The target is a nucleotidyltransferase from Ectothiorhodospiraceae.

Target sequence: MSTNDIRVRQMIAEEAARIILDEGVVDYRLAKRKAADRLGAGQTRNLPRNAEIEEAVMERQRLFEDDASRVQLRHLRQVAVKAMRMLEPFNPRLVGPVLAGIVNGRDELTLHVFADSPEEVIFFLQDRGVTWRADERRLRSGQGHVFYPCIEFGAEGVDVDVVVFPVDGIRQPPPSPVDGRPMKRAGVKVVEQMLEG

Starting minibinder sequence: SRRYSFELIAAMPVFKRVEFRRALADPGATRAEKRKALEITHGGAKETLDELNDSGYSSPEARKLRRRLEELIEEVAEAIRSV

This is the structural model for those sequences.
Amino acid sequence: MSTNDIRVRQMIAEEAARIILDEGVVDYRLAKRKAADRLGAGQTRNLPRNAEIEEAVMERQRLFEDDASRVQLRHLRQVAVKAMRMLEPFNPRLVGPVLAGIVNGRDELTLHVFADSPEEVIFFLQDRGVTWRADERRLRSGQGHVFYPCIEFGAEGVDVDVVVFPVDGIRQPPPSPVDGRPMKRAGVKVVEQMLEG
Amino acid sequence: SRRYSFELIAAMPVFKRVEFRRALADPGATRAEKRKALEITHGGAKETLDELNDSGYSSPEARKLRRRLEELIEEVAEAIRSV
Repeated sequence: MSTNDIRVRQMIAEEAARIILDEGVVDYRLAKRKAADRLGAGQTRNLPRNAEIEEAVMERQRLFEDDASRVQLRHLRQVAVKAMRMLEPFNPRLVGPVLAGIVNGRDELTLHVFADSPEEVIFFLQDRGVTWRADERRLRSGQGHVFYPCIEFGAEGVDVDVVVFPVDGIRQPPPSPVDGRPMKRAGVKVVEQMLEG
Repeated sequence: SRRYSFELIAAMPVFKRVEFRRALADPGATRAEKRKALEITHGGAKETLDELNDSGYSSPEARKLRRRLEELIEEVAEAIRSV
């Protein structure tokens, strides 16, 4: 790989990171393609991997971090803790950008919960007066995809997406879209510790 | 006995079709595990239909929902017979 190829690959990763953070594009493949096109490199065979783009996202956020982004991340994590405390019977786990410390302009967070059925979670929410919507999530599994029920509700200006796994799914995190390794999941105590720092 | 709101009944075709697709697509499941998952999905869909029928909802929406549930129940039953 030539020095020029390395530089172009890095430039694509940096532009993809800007697109993710500033334009709110959540799909790494879409952000990568947009970046390559904008840089006149749409035909390159040397595109960055999703992990390289995530590194660029983290570096860009570190370099341009401001008080507003720190306040927003703290707010998102506080809402996550409240939702997780409410959903305690379902062993909730925080995942995704809010766990990773990424602020991309979206007021949303994702929880994984573990139950025999999504209707158990819905009965629980209804008993507590929470308005909800039904949806689905498609997650990677090997070379294919697996569908999970999703329950969405709002809390303090934040969209909370609750993905429902079978009870034994707590031991089997789905592959990360970034690197294919098991998704990082955090329990409420870990998130509380992040807020104390 | 659980109490099904119309909103929950209306969401159940979405959830049960997700369960159905997952049961069919799981490459690691044995035939027995797949059959059991399909039987659970089938039972849940039938329970939902029973709740809709017992609810007294008679709107055009409720009639369309009943047909969707009946179609789903038959699709799952056929898959069980094919396992």

All structures and effects on binding here are computed, not measured, and reflect how a prediction model judges the interface.

The first variant adds M12H, F15M and R22Q to the starting design, our initial template. In the binder's first helix, Met12 rests against target Glu119, Phe15 against Pro118, Ile122, Ala134 and Pro149, and Arg22 against Val146. Our model suggests that these mutations severely hinder recognition of the target, so they are dropped. The binder cannot be placed reliably. Losing an aromatic ring from a nonpolar patch is a plausible cause, but the mutations' effects cannot be separated.

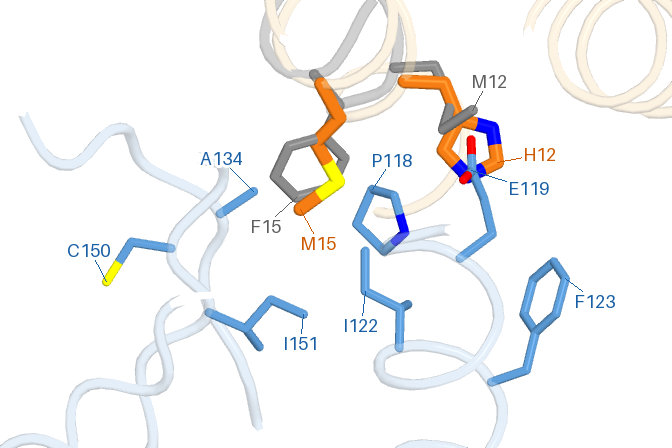
F15M and M12H near target Pro118, Glu119 and Ile122, with old side chains gray, new ones orange and target residues blue. Only one of the repeated predictions is pictured each time, with dashes for its possible hydrogen bonds; the text follows the consensus of the predictions, so the two can differ.

The next variant combines R3K, E7Q and K16R. Binder Arg3, in the opening loop, grazes target Phe123; in the first helix, Glu7 brushes target Trp132 and Lys16 forms a salt bridge with target Glu119. In this variant, the predicted interaction is strengthened, and it becomes the template. Lys3 has no lasting contact, Arg16 keeps the bridge, and Gln7 lies against Trp132 and hydrogen-bonds to its backbone. A close approach of like charges, binder Glu19 and target Glu119, also disappears. Glutamine's amide can donate a hydrogen bond where glutamate cannot, which may contribute.

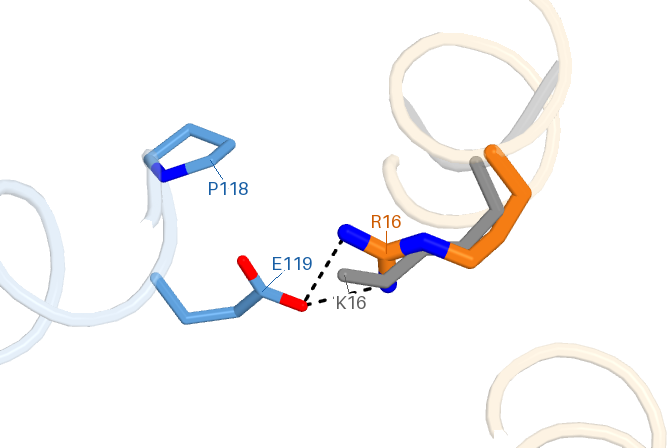
K16R beside target Pro118 and Glu119.

M12L, R16K and V18T all fall in the first helix. Met12 and Arg16 meet target Glu119, while Val18 sits on target strand residues Glu136, Phe147, Tyr148 and Pro149. Bearing these substitutions, the binder is predicted to bind less strongly, and the template stays. Leu12 and Lys16 preserve the old contacts; Thr18 hydrogen-bonds to Glu136 but loses Pro149. Binder Arg22 gains target Pro166, and binder Glu19 settles on target Pro118, again near the negative Glu119. That repulsion, or a polar group on a largely nonpolar surface, could outweigh the gains.

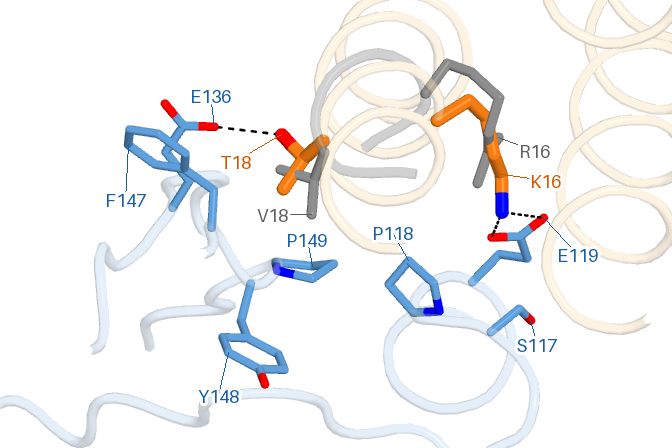
V18T and R16K with target Glu119, Glu136, Phe147, Tyr148 and Pro149.

F15L alone replaces the binder ring that lies among target Pro118, Ile122, Ala134 and Pro149. With it applied, binding is expected to be reduced, and Phe15 is retained. The modelled placement is too uncertain to give contacts. Since leucine is also nonpolar, the patch probably needs the ring's size or flat shape as well.

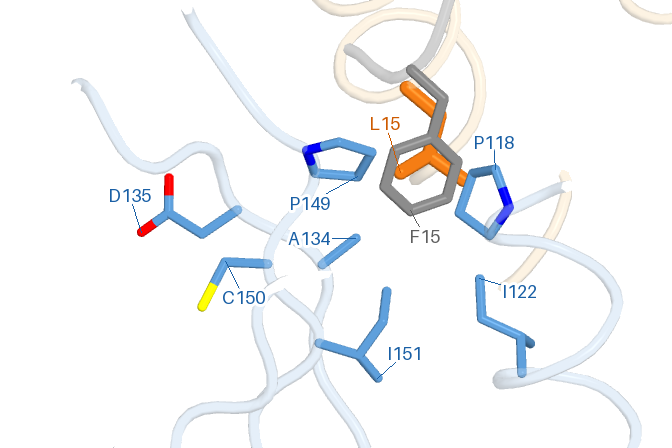
F15L among target Pro118, Ile122, Ala134 and Pro149.

Q7F changes the binder glutamine that touches target Trp132 and bonds to its backbone. Our model suggests that Q7F hinders recognition, so the template keeps Gln7. No dependable arrangement emerges. Phenylalanine could in principle stack with tryptophan, but its side chain cannot make the hydrogen bond, which may matter more here.

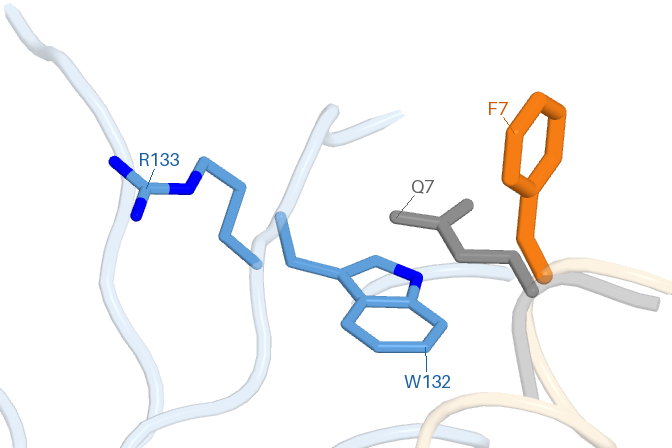
Q7F next to target Trp132 and Arg133.

V18M alters the binder valine seated on target Glu136, Phe147, Tyr148 and Pro149. In the V18M variant, the computed interaction is greatly weakened, and the mutation is discarded. The binder's position is unresolved. Taken with the threonine variant, this suggests that the site suits a side chain that is both compact and nonpolar, with methionine perhaps too long.

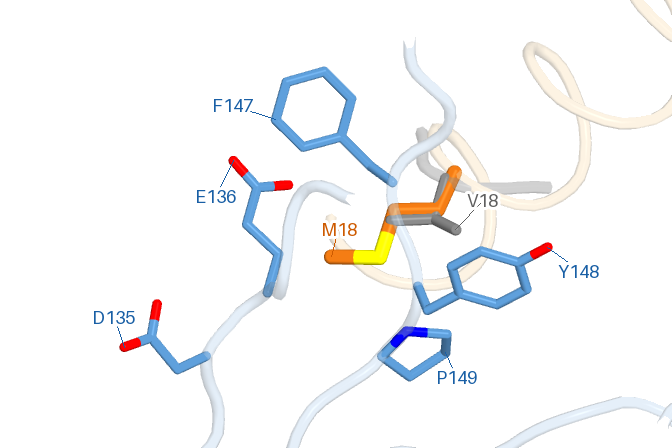
V18M against target Glu136, Phe147, Tyr148 and Pro149.

F15E puts an acid where the binder's ring meets target Pro118, Ile122, Ala134 and Pro149. Bearing F15E, the binder is predicted to bind far less strongly, and the template is unchanged. There is no trustworthy model of the contacts, but stripping water from a carboxylate to set it on nonpolar residues is likely costly.

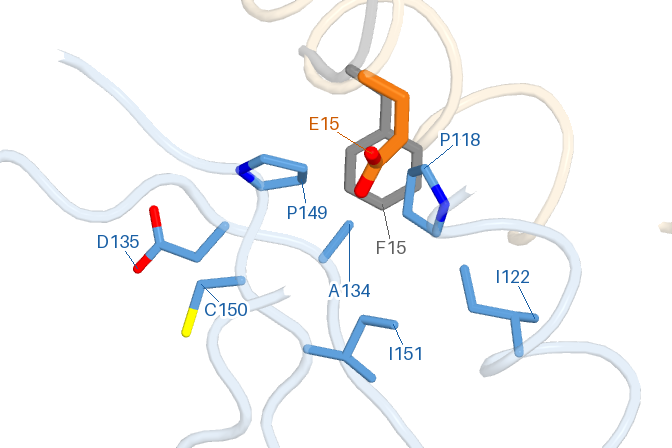
F15E, laid onto the template's pose, near target Pro118, Ile122, Ala134 and Pro149.

V14R replaces a first-helix valine that leans on target strand residue Asp135. With V14R applied, modelled binding is enhanced, and this variant becomes the template. Arg14 still touches Asp135, now forms a salt bridge with it, and hydrogen-bonds to the backbone of target Ala134. A long, positive side chain seems to complement this acidic stretch in ways valine cannot.

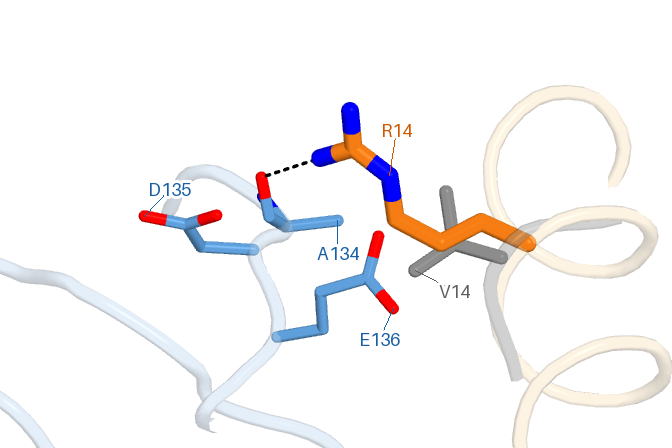
V14R alongside target Ala134, Asp135 and Glu136.

R2K, E19D and R21K each preserve charge. Binder loop residue Arg2 has no stable partner; in the first helix, Glu19 just reaches target Pro118, and Arg21 pairs with target Glu136 while resting on Phe147. Our model suggests that the combination strongly hinders recognition, and it is not carried forward. With no reliable complex, the contacts do not explain why such conservative changes cost so much.

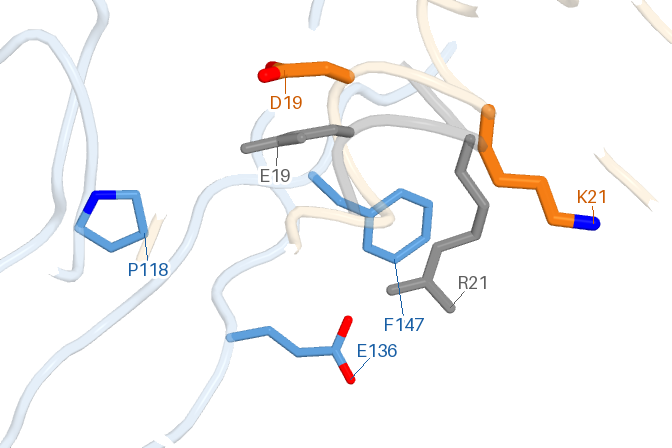
R21K and E19D, overlaid on the template's pose, with target Pro118, Glu136 and Phe147.

E19L changes only the binder glutamate that skims target Pro118. In the E19L variant, the predicted interaction is weakened, so Glu19 stays. Leu19 contacts target Pro149, while binder Arg22 picks up target Pro166 and loses a hydrogen bond to the backbone of target Phe147. The added nonpolar contact may not repay that lost bond.

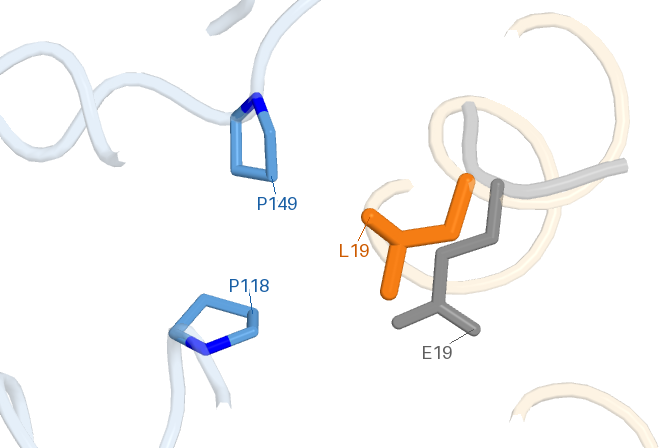
E19L near target Pro118 and Pro149.

Q7M, R14V and R21N come together. Binder Gln7 bonds to the target backbone at Trp132, Arg14 engages target Ala134 and Asp135, and Arg21 meets target Glu136 and Phe147. Bearing these substitutions, the binder is expected to bind much less strongly, and the template stands. Its placement is uncertain. Methionine and valine cannot reproduce the polar bonds of Gln7 and Arg14, a likely contributor, though no single mutation can be blamed.

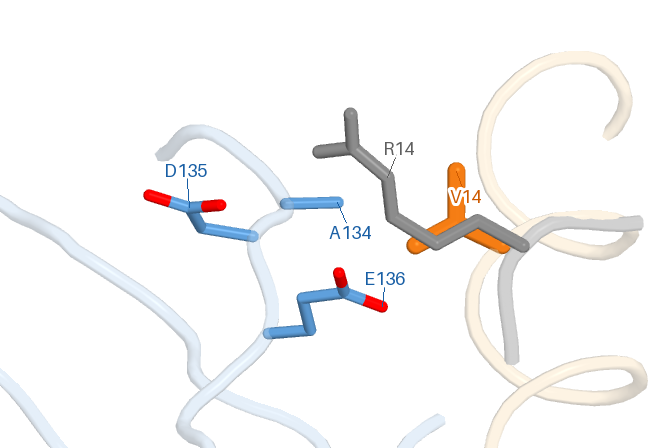
R14V by target Ala134, Asp135 and Glu136.

L8A shortens a first-helix leucine nestled among target Glu119, Ile122, Phe123 and Trp132. With L8A applied, computed binding is reduced, and the mutation is set aside. Ala8 makes only glancing contact with target Ile122, Gln126 and Trp132. A methyl group is probably too small to cover this aromatic surface.

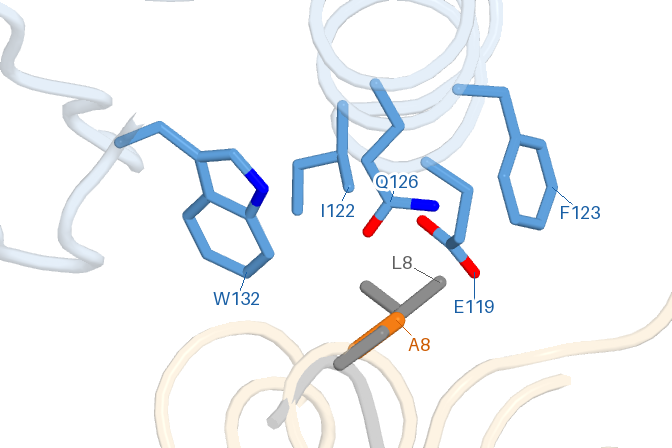
L8A facing target Ile122, Phe123, Gln126 and Trp132.

F15R brings a positive charge to the binder position that contacts target Pro118, Ile122, Ala134 and Pro149. Our model suggests that F15R sharply hinders recognition, and Phe15 remains. No clear binding position is found. Although target Glu119 is nearby, the patch appears to tolerate neither charge, consistent with its nonpolar character.

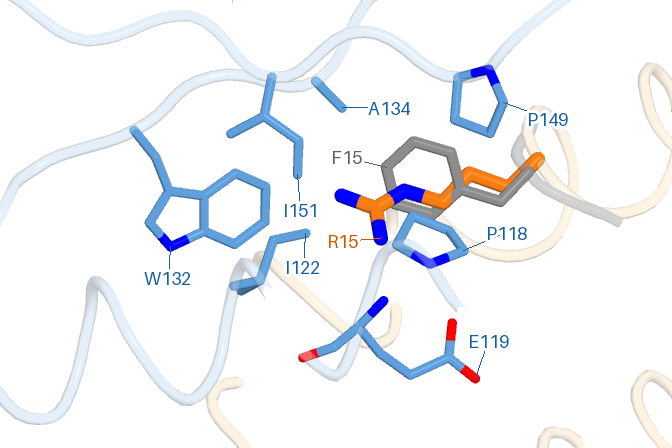
F15R, superimposed on the template's pose, among target Pro118, Glu119, Ile122, Ala134 and Pro149.

L8V returns to the binder leucine touching target Glu119, Ile122, Phe123 and Trp132. In the L8V variant, the modelled interaction is strengthened, making it the new template. Val8 keeps Phe123 and Trp132 but gives up Glu119 and Ile122. Comparison with alanine suggests that the aromatic contacts are the important ones, though the contacts do not show why valine outperforms leucine.

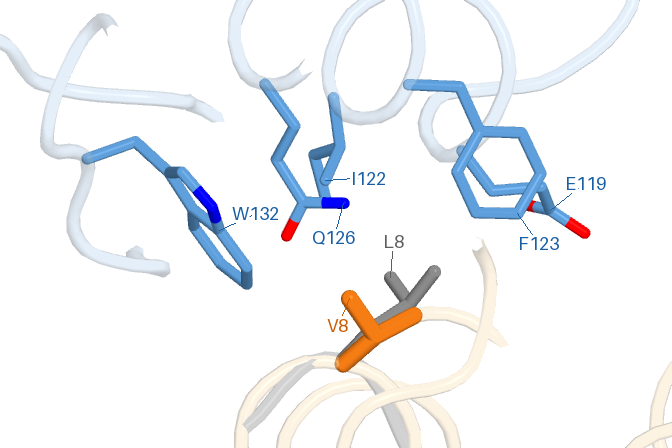
L8V with target Glu119, Ile122, Phe123 and Trp132.

R21E reverses the charge of the binder arginine that bridges to target Glu136 and lies on Phe147. Bearing R21E, the binder is predicted to bind more strongly, and the mutation is kept. Glu21 makes no persistent target contact. Binder Arg14 now rests against Glu136, while binder Phe15 loses target Ile122. Arg14 may be taking over the acidic partner, but this does not fully explain a gain from removing a salt bridge.

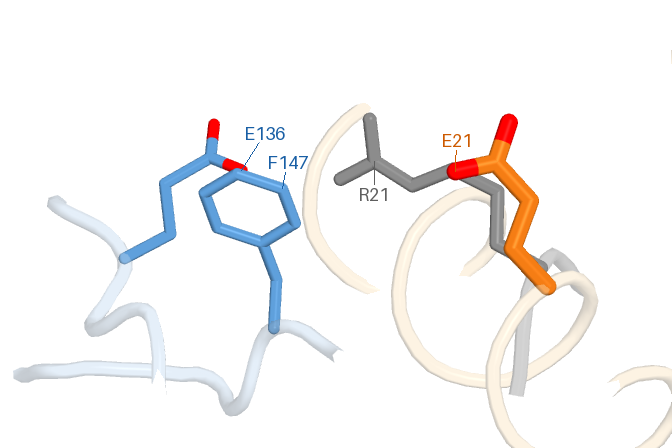
R21E near target Glu136 and Phe147.

The best design carries R3K, E7Q, L8V, V14R, K16R and R21E. Its interface is modelled with confidence, and its predicted binding is far better than that of the start.

Final sequence: SRKYSFQVIAAMPRFRRVEFERALADPGATRAEKRKALEITHGGAKETLDELNDSGYSSPEARKLRRRLEELIEEVAEAIRSV

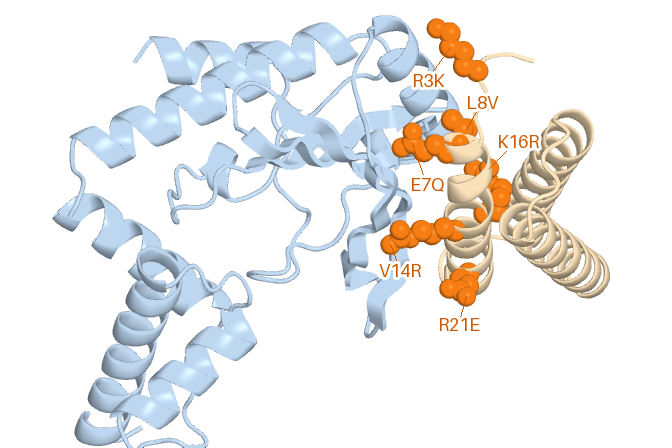
The final complex, with the target pale blue, the binder pale orange and side chains that differ from the start as orange spheres.

For this target, the predictions favor a helix with a closely fitted nonpolar face. Binder position 15 prefers phenylalanine against target Pro118, Ala134 and Pro149, over leucine or either charge. Position 18 suits compact valine on target Phe147, Tyr148 and Pro149. Position 8 does best with valine against target Phe123 and Trp132, followed by leucine and then alanine.

Around that face, the predictions favor polar side chains that reach the target's backbone and acids. Binder Gln7 bonds to target Trp132, Arg14 to target Ala134, Asp135 and Glu136, Arg16 to target Glu119, and Arg22 to target Phe147, although positions 16 and 22 are never varied alone. With Arg14 present, position 21 needs no salt bridge and does better as glutamate. The changes to avoid are charge at position 15, a long side chain at 18, a very small one at 8, and nonpolar replacements at 7, 14 or 19.